Researcher: The target is small ribosomal subunit protein uS17 from an unclassified Planctomycetota bacterium: MEAKAQATETARNSRRSAQGTVTSAGMNKSIGVRVERVVKHPKYNKYIRRHSKFIVHDEENAANVGDIVDIAECRPLSKTKRWRLLSVVKTAVDDGGAL

The starting antibody Fv, numbered sequentially along each chain, is: VH: EVQLVESGGGLVQPGGSLRLSCAASGFSIESYGIHWVRQAPGKGLEWVARIYAFFDDTRYADSVKGRFTISADTSKNTAYLQMNSLRAEDTAVYYCAKLPPGYRSLAFAVWGQGTLVTVSS VL: DIQMTQSPSSLSASVGDRVTITCRASQDISDYGRNYLAWYQQKPGKAPKLLIYWASNLQSGVPSRFSGSGSGTDFTLTISSLQPEDFATYYCQQSLSEPYTFGQGTKVEIK

Predicted complex (target, then binder):
Amino acid sequence: MEAKAQATETARNSRRSAQGTVTSAGMNKSIGVRVERVVKHPKYNKYIRRHSKFIVHDEENAANVGDIVDIAECRPLSKTKRWRLLSVVKTAVDDGGAL
Amino acid sequence: EVQLVESGGGLVQPGGSLRLSCAASGFSIESYGIHWVRQAPGKGLEWVARIYAFFDDTRYADSVKGRFTISADTSKNTAYLQMNSLRAEDTAVYYCAKLPPGYRSLAFAVWGQGTLVTVSS
Amino acid sequence: DIQMTQSPSSLSASVGDRVTITCRASQDISDYGRNYLAWYQQKPGKAPKLLIYWASNLQSGVPSRFSGSGSGTDFTLTISSLQPEDFATYYCQQSLSEPYTFGQGTKVEIK
Repeated sequence: MEAKAQATETARNSRRSAQGTVTSAGMNKSIGVRVERVVKHPKYNKYIRRHSKFIVHDEENAANVGDIVDIAECRPLSKTKRWRLLSVVKTAVDDGGAL
Repeated sequence: EVQLVESGGGLVQPGGSLRLSCAASGFSIESYGIHWVRQAPGKGLEWVARIYAFFDDTRYADSVKGRFTISADTSKNTAYLQMNSLRAEDTAVYYCAKLPPGYRSLAFAVWGQGTLVTVSS
Repeated sequence: DIQMTQSPSSLSASVGDRVTITCRASQDISDYGRNYLAWYQQKPGKAPKLLIYWASNLQSGVPSRFSGSGSGTDFTLTISSLQPEDFATYYCQQSLSEPYTFGQGTKVEIK
């Protein structure tokens, strides 16, 4: 389909993005994010849940464990990561008990 | 409730070794880092080491680098401080500590009770 | 490393007094409008207790007579009306940069 309008191609040139749950925080300017997906198991011909863990740059220390966040691929910042925080979509309700 | 409990302190001769444990409850050590802070008798507080298990990331104060090793067993929710080549100046109460759950203040909101390490002949 | 210097090293005060303790960092410890400065209270034989984070935010469960102020490199802990349970040693701590470092402590004693 085409060489779609450069506007679309410009949007397509944007880094990949994902949404996940913050599972680790506390390290300065870094969060751990878990992204769930459903894949078909090649041997047993059924669908299973898979999780990917990402180390994500959080420049302003904005996200906390339990938050739902949008993340995007970025140019390599270090050996461990290529993702950055786009936004906090939903905050965890109980900051003291979100363990 | 969120708690940290240190154990493993004791008397040891210079050059000896000791392993401290920091058992956590009420939170996952994979979600938050564990830090060790020590206090020599009658003295102030000195940050020693920390581990962020999720990130597989450790850091040490220069005074202990190469002699101490911090580790974590997330299945037991416990961090460890392996102390080798101990010196008299390592004599201190060793605390483990944790950052607050909902705030990225990087301040130590939860502390254990401490475990005493004495290095002397 | 960021050095933290507290003043005074000790002070004597009476119940009801206003007490002020200062802490100076060797470099600016702010980032994105937040000062990474904490204050702790420690009584003999006990672990430190967090009082103040982000220089001025009161930790949950800490009495309102404790307050923190300052920014950049200069910080102050104030106890507005000293109570018998406040006789302790107080430490400031920076957490902008590892190694995290503490002030030398300020001992508050009964006059």

Where does it sit?

Modeller: All structures and binding effects here are computed, not measured. The heavy chain's CDR-H1 and CDR-H2 cover the target's strands around S24, G32 and I55 and the loop at G26 and M27. From CDR-H3, heavy R104 forms a salt bridge with target D58 and hydrogen bonds to nearby backbone. The light chain's CDR-L1 meets target K29 and E59 to N61.

Researcher: What happens with heavy F54Y, light R34S and light L96F together?

Modeller: They are predicted to be neutral. Heavy Y54 keeps the ring against target S24, G32 and K53 and adds hydrogen bonds to the backbone of target V33 and F54. Light S34 loses the arginine's bond to the target's E60 backbone, while light 96 only grazes target N28 either way. Gain and loss may cancel, and the starting design stays.

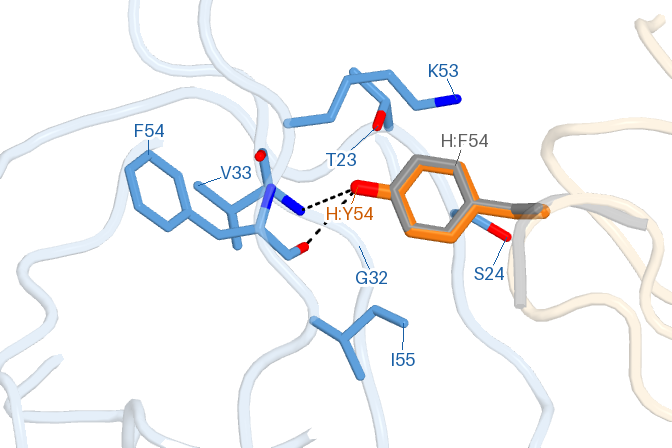
Heavy F54Y beside target S24, V33 and K53, with the old side chain gray, the new one orange and target residues blue. Throughout, dashed lines are the polar contacts of just the one model drawn; a bond that most other predictions lack is treated as absent in the text.

Researcher: And heavy F54W, Y103E and L106F?

Modeller: This variant ranks higher and becomes the best design so far. Heavy W54 keeps the old packing, reaches target I55 and hydrogen bonds to target T23. Heavy F106 spreads from target N28 onto G26, M27 and N61. Heavy 103 remains marginal, and light Y36 loses its bond to target N61. The larger aromatics plausibly cover more surface, though no mutation can be credited alone.

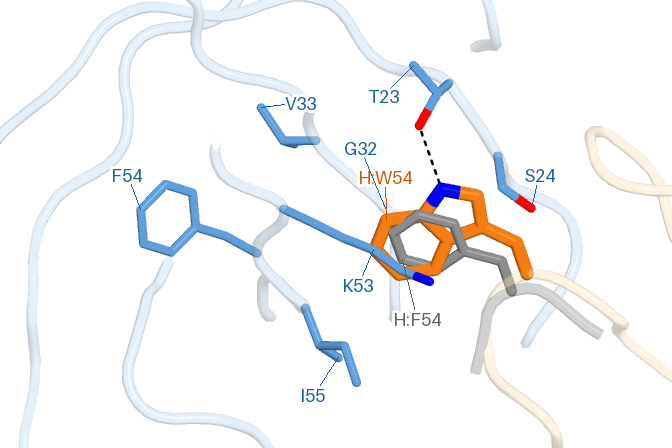
Heavy F54W with target T23, S24, G32, K53 and I55.

Researcher: How do heavy S31D, Y52D and R104S fare?

Modeller: Computed binding goes down sharply. Heavy D31 loses the serine's hydrogen bonds along target T23 to A25, and heavy D52 loses the bond to target G26. Heavy S104 stays near target N61 and N64 but gives up the D58 salt bridge and the arginine's hydrogen bonds. Several polar anchors vanish at once, so the blame is hard to divide.

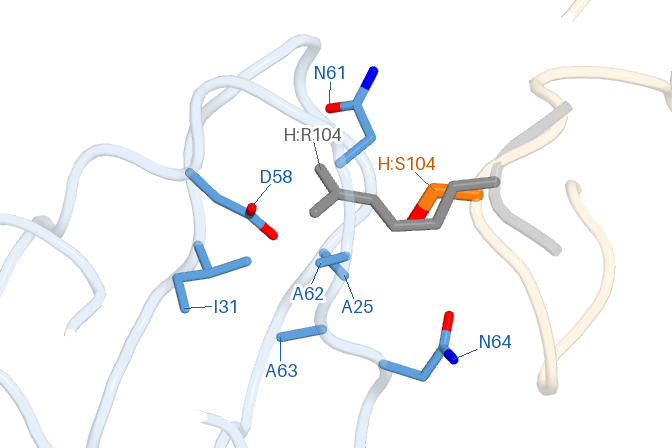
Heavy R104S with target A25, D58, N61 and A63.

Researcher: What about heavy P100R?

Modeller: It ranks level with the best design so far and is not kept. Neither proline nor arginine holds a lasting target contact at this CDR-H3 position, so the new charge apparently finds no partner.

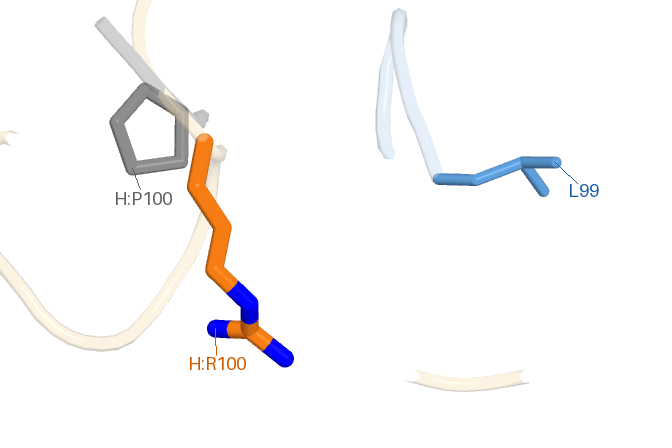
Heavy P100R near target L99.

Researcher: What does light D31T do?

Modeller: It is predicted to be deleterious. The aspartate forms a salt bridge with target K29, whereas the uncharged threonine makes no stable contact. Heavy F106 also slips off target M27, but the lost charge pair is the more direct explanation.

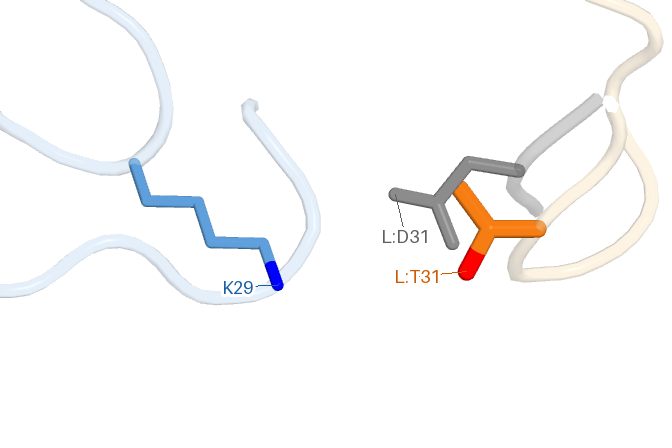
Light D31T with target K29.

Researcher: Suppose heavy G102Y and R104L are combined with light D31L.

Modeller: That scores far below the best design so far. The complex cannot be placed reliably, so the new contacts are unknown. Leucines cannot reproduce the salt bridges to target D58 and K29, and a tyrosine replacing glycine near target N64 might strain the loop, but these are inferences.

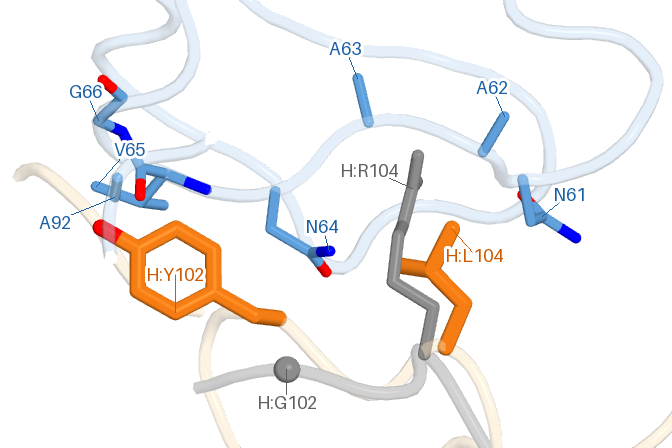
Heavy R104L and G102Y, laid onto the earlier design's pose, near target N61 to V65.

Researcher: How about heavy Y32L with F55I?

Modeller: The pair ranks lower. Heavy L32 still rests against target V65, but heavy I55 retains only target M27 and I55, losing the phenylalanine's contact with S24, S30 and I31. A branched side chain seems to cover this strand surface less well than a flat ring, although the mutation at heavy 32 may contribute.

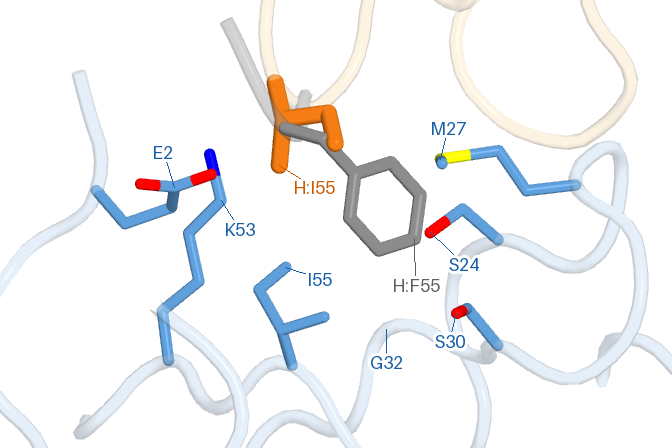
Heavy F55I with target S24, M27, S30 and I55.

Researcher: And light Y36L?

Modeller: Computed binding is essentially unchanged, and the tyrosine stays. By this stage it only brushes target N61, so leucine has little to lose. Heavy F106 lets go of target M27 here too, suggesting that this contact alone matters little.

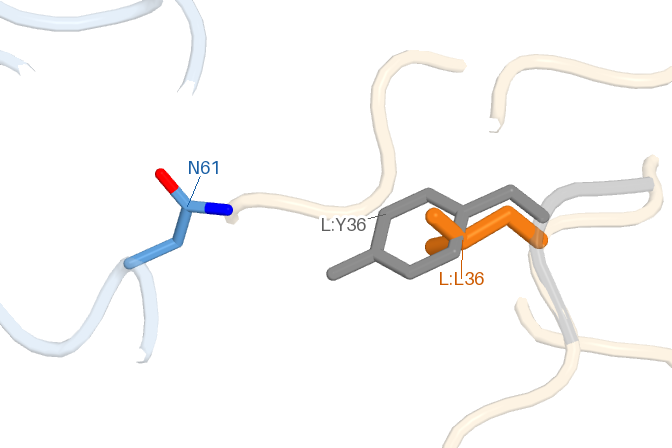
Light Y36L near target N61.

Researcher: What comes of heavy R104Y and F106L with light Y32L?

Modeller: The variant ranks much lower. Heavy Y104 fits against target A25, G26, N61 and A63 and even bonds to backbone, but it cannot form the D58 salt bridge. Heavy L106 retreats to target N28, and light L32 keeps its packing but loses the hydrogen bond to target E59. Filling the arginine's space may not replace its charge, though the other losses cloud that reading.

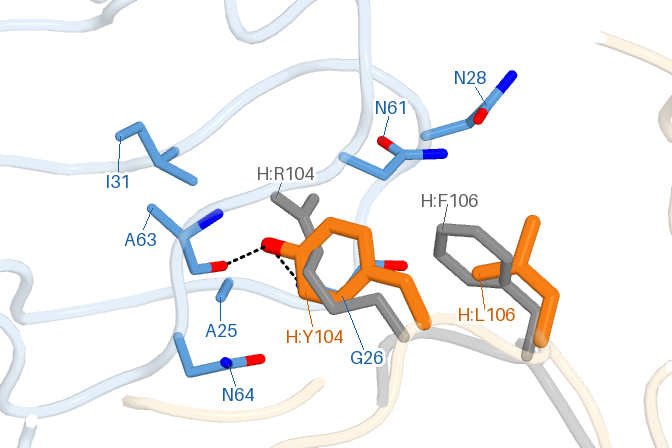
Heavy R104Y and F106L with target A25, G26, N28, N61 and A63.

Researcher: What if light D31 becomes glutamate, D31E?

Modeller: The mutation is predicted to be neutral, so aspartate remains. Glutamate preserves the salt bridge to target K29, while coming close to the like charge of target E59. Set beside threonine, this suggests that the negative charge matters more than side-chain length.

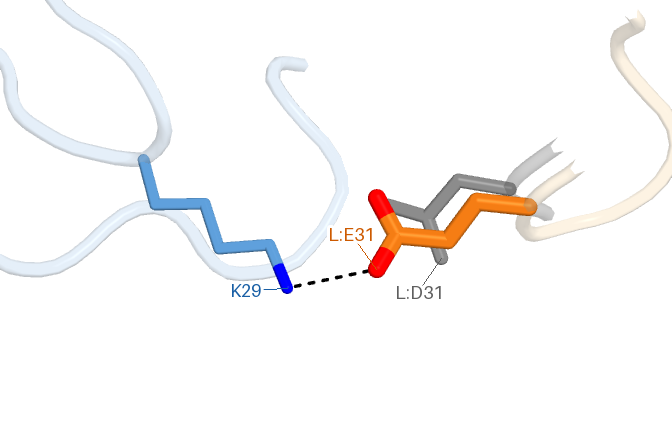
Light D31E with target K29.

Researcher: What is the effect of heavy G102D?

Modeller: It scores about the same and is not adopted. Glycine hardly meets target N64, and the aspartate bonds to it through its own backbone. The added carboxylate has no evident partner, which may explain the lack of gain.

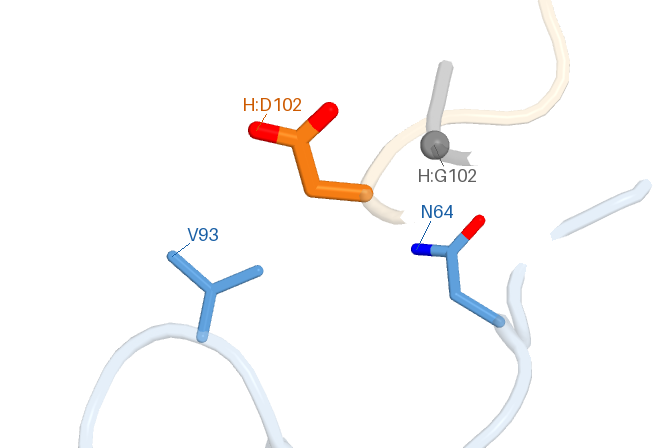
Heavy G102D with target N64 and V93.

Researcher: And heavy F106T?

Modeller: Computed binding goes down. Phenylalanine lies across target G26, M27, N28 and N61, whereas threonine just skims G26. Heavy E103 gains a backbone bond to target N64, apparently too little to compensate. This single mutation supports a need for bulk at heavy 106.

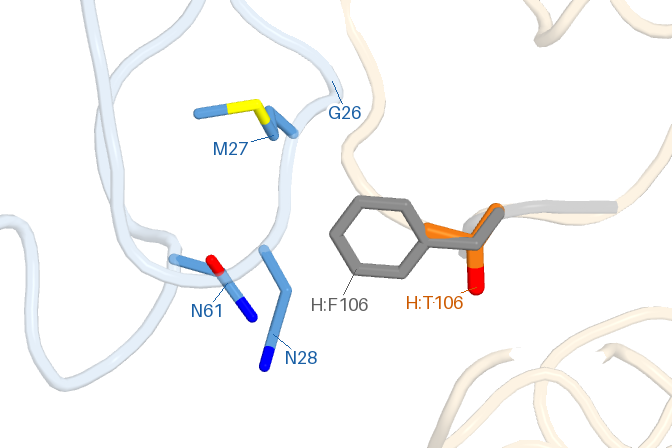
Heavy F106T with target G26, M27, N28 and N61.

Researcher: Where do heavy W54F, P101Y and R104G land?

Modeller: Far below the best design so far, with no trustworthy arrangement of the complex to inspect. Heavy F54 is simply the starting residue, and heavy P101 had only a faint contact with target N64. Removing the arginine's side chain and its network is the likeliest cause, though it is not isolated.

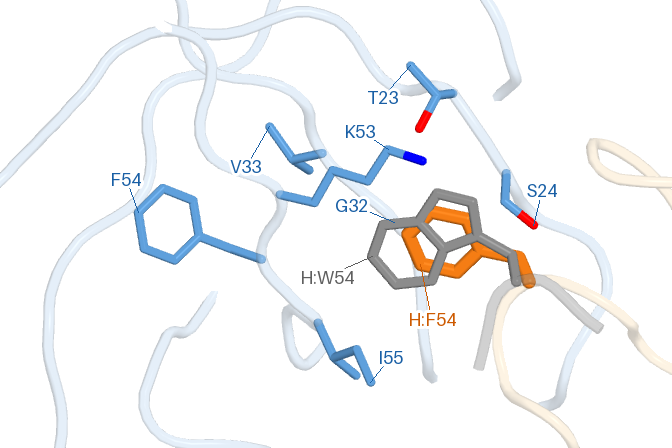
Heavy W54F with target T23, S24, G32, K53 and I55.

Researcher: What does heavy Y52A give?

Modeller: It is predicted to be beneficial and is carried forward. Alanine still touches target M27 but gives up the tyrosine's packing and hydrogen bond at target G26, which heavy F106 also leaves. The contacts do not explain the gain. Relief of crowding is possible, and the earlier variant with heavy Y52D probably did not fall merely for lack of tyrosine.

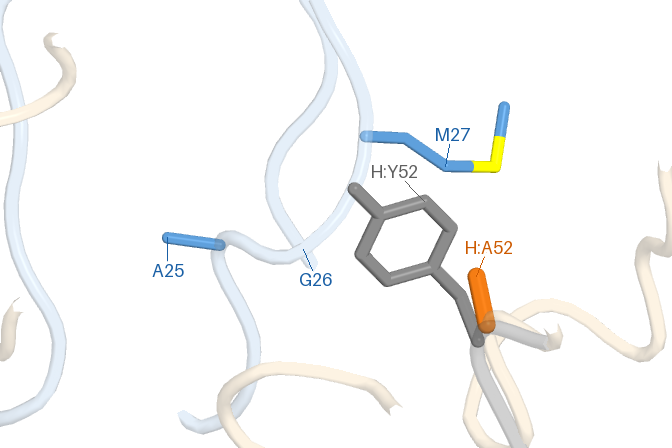
Heavy Y52A with target A25, G26 and M27.

Researcher: How do heavy E103S and F106A with light Y32F compare?

Modeller: They rank below the new best design so far. Heavy S103 gains a bond to the target's A62 backbone, but heavy A106 loses hold of the target, and light F32 lacks the hydroxyl that bonded to target E59. Heavy R104 also loses its bonds to the backbone of target M27 and S30, so the ring at heavy 106 may help position it.

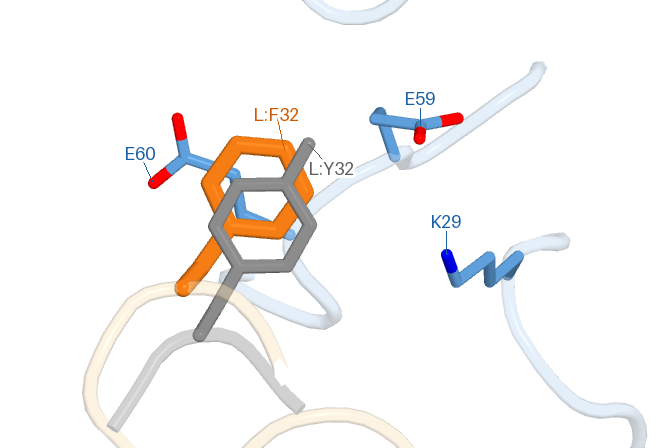
Light Y32F with target K29, E59 and E60.

Researcher: And heavy P100Y with P101S?

Modeller: Computed binding goes up, and both are kept. The prolines made almost no contact. Now heavy Y100 lies against target A98 and L99, at the C-terminus, and heavy S101 hydrogen bonds to target N64 and the target's L99 backbone. Heavy K98 and Y32 gain bonds to target L99 and N64 respectively, while heavy S31 loses one to target T23. Replacing proline frees a backbone NH and may let the loop engage the tail, but the two mutations cannot be separated.

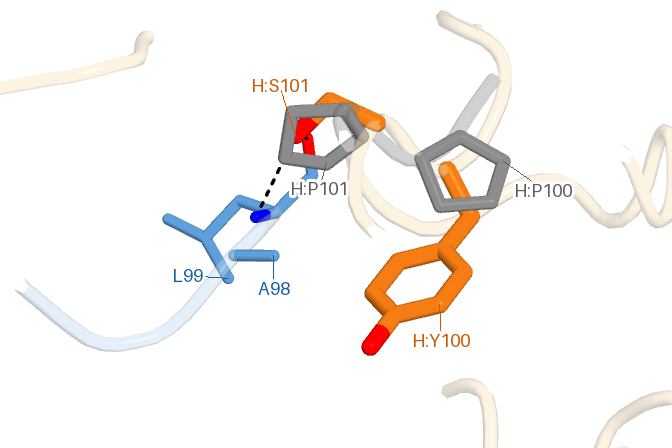
Heavy P100Y and P101S with target A98 and L99.

Researcher: Which design comes out best overall?

Modeller: That last variant, which ranks far higher than the start and has a confidently predicted interface. It carries heavy Y52A, F54W, P100Y, P101S, Y103E and L106F, with the light chain unchanged: VH: EVQLVESGGGLVQPGGSLRLSCAASGFSIESYGIHWVRQAPGKGLEWVARIAAWFDDTRYADSVKGRFTISADTSKNTAYLQMNSLRAEDTAVYYCAKLYSGERSFAFAVWGQGTLVTVSS VL: DIQMTQSPSSLSASVGDRVTITCRASQDISDYGRNYLAWYQQKPGKAPKLLIYWASNLQSGVPSRFSGSGSGTDFTLTISSLQPEDFATYYCQQSLSEPYTFGQGTKVEIK

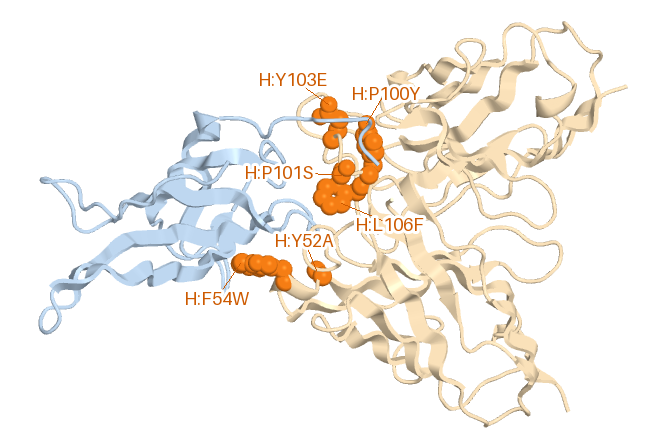
The final complex, with the target pale blue, the binder pale orange and side chains that differ from the start as orange spheres.

Researcher: So what does this target want from a binder?

Modeller: The predictions favor arginine at heavy 104, pairing with target D58 and bonding to the surrounding backbone. Every variant replacing it ranks far lower, though each has other mutations too. They also favor an acidic residue at light 31 for target K29, and aromatics at heavy 54, 55 and 106 across the strands and the target's M27 and N28. Heavy S31 and light Y32 supply hydrogen bonds in the best design, though neither is tested alone.

At heavy 52, alanine scores above tyrosine despite touching less. Tyrosine and serine together at heavy 100 and 101 extend the interface to the target's tail. The predictions argue against removing either salt bridge or shrinking heavy 106, and less firmly heavy 55, and they show no reward for adding unpartnered charges at heavy 100 or 102.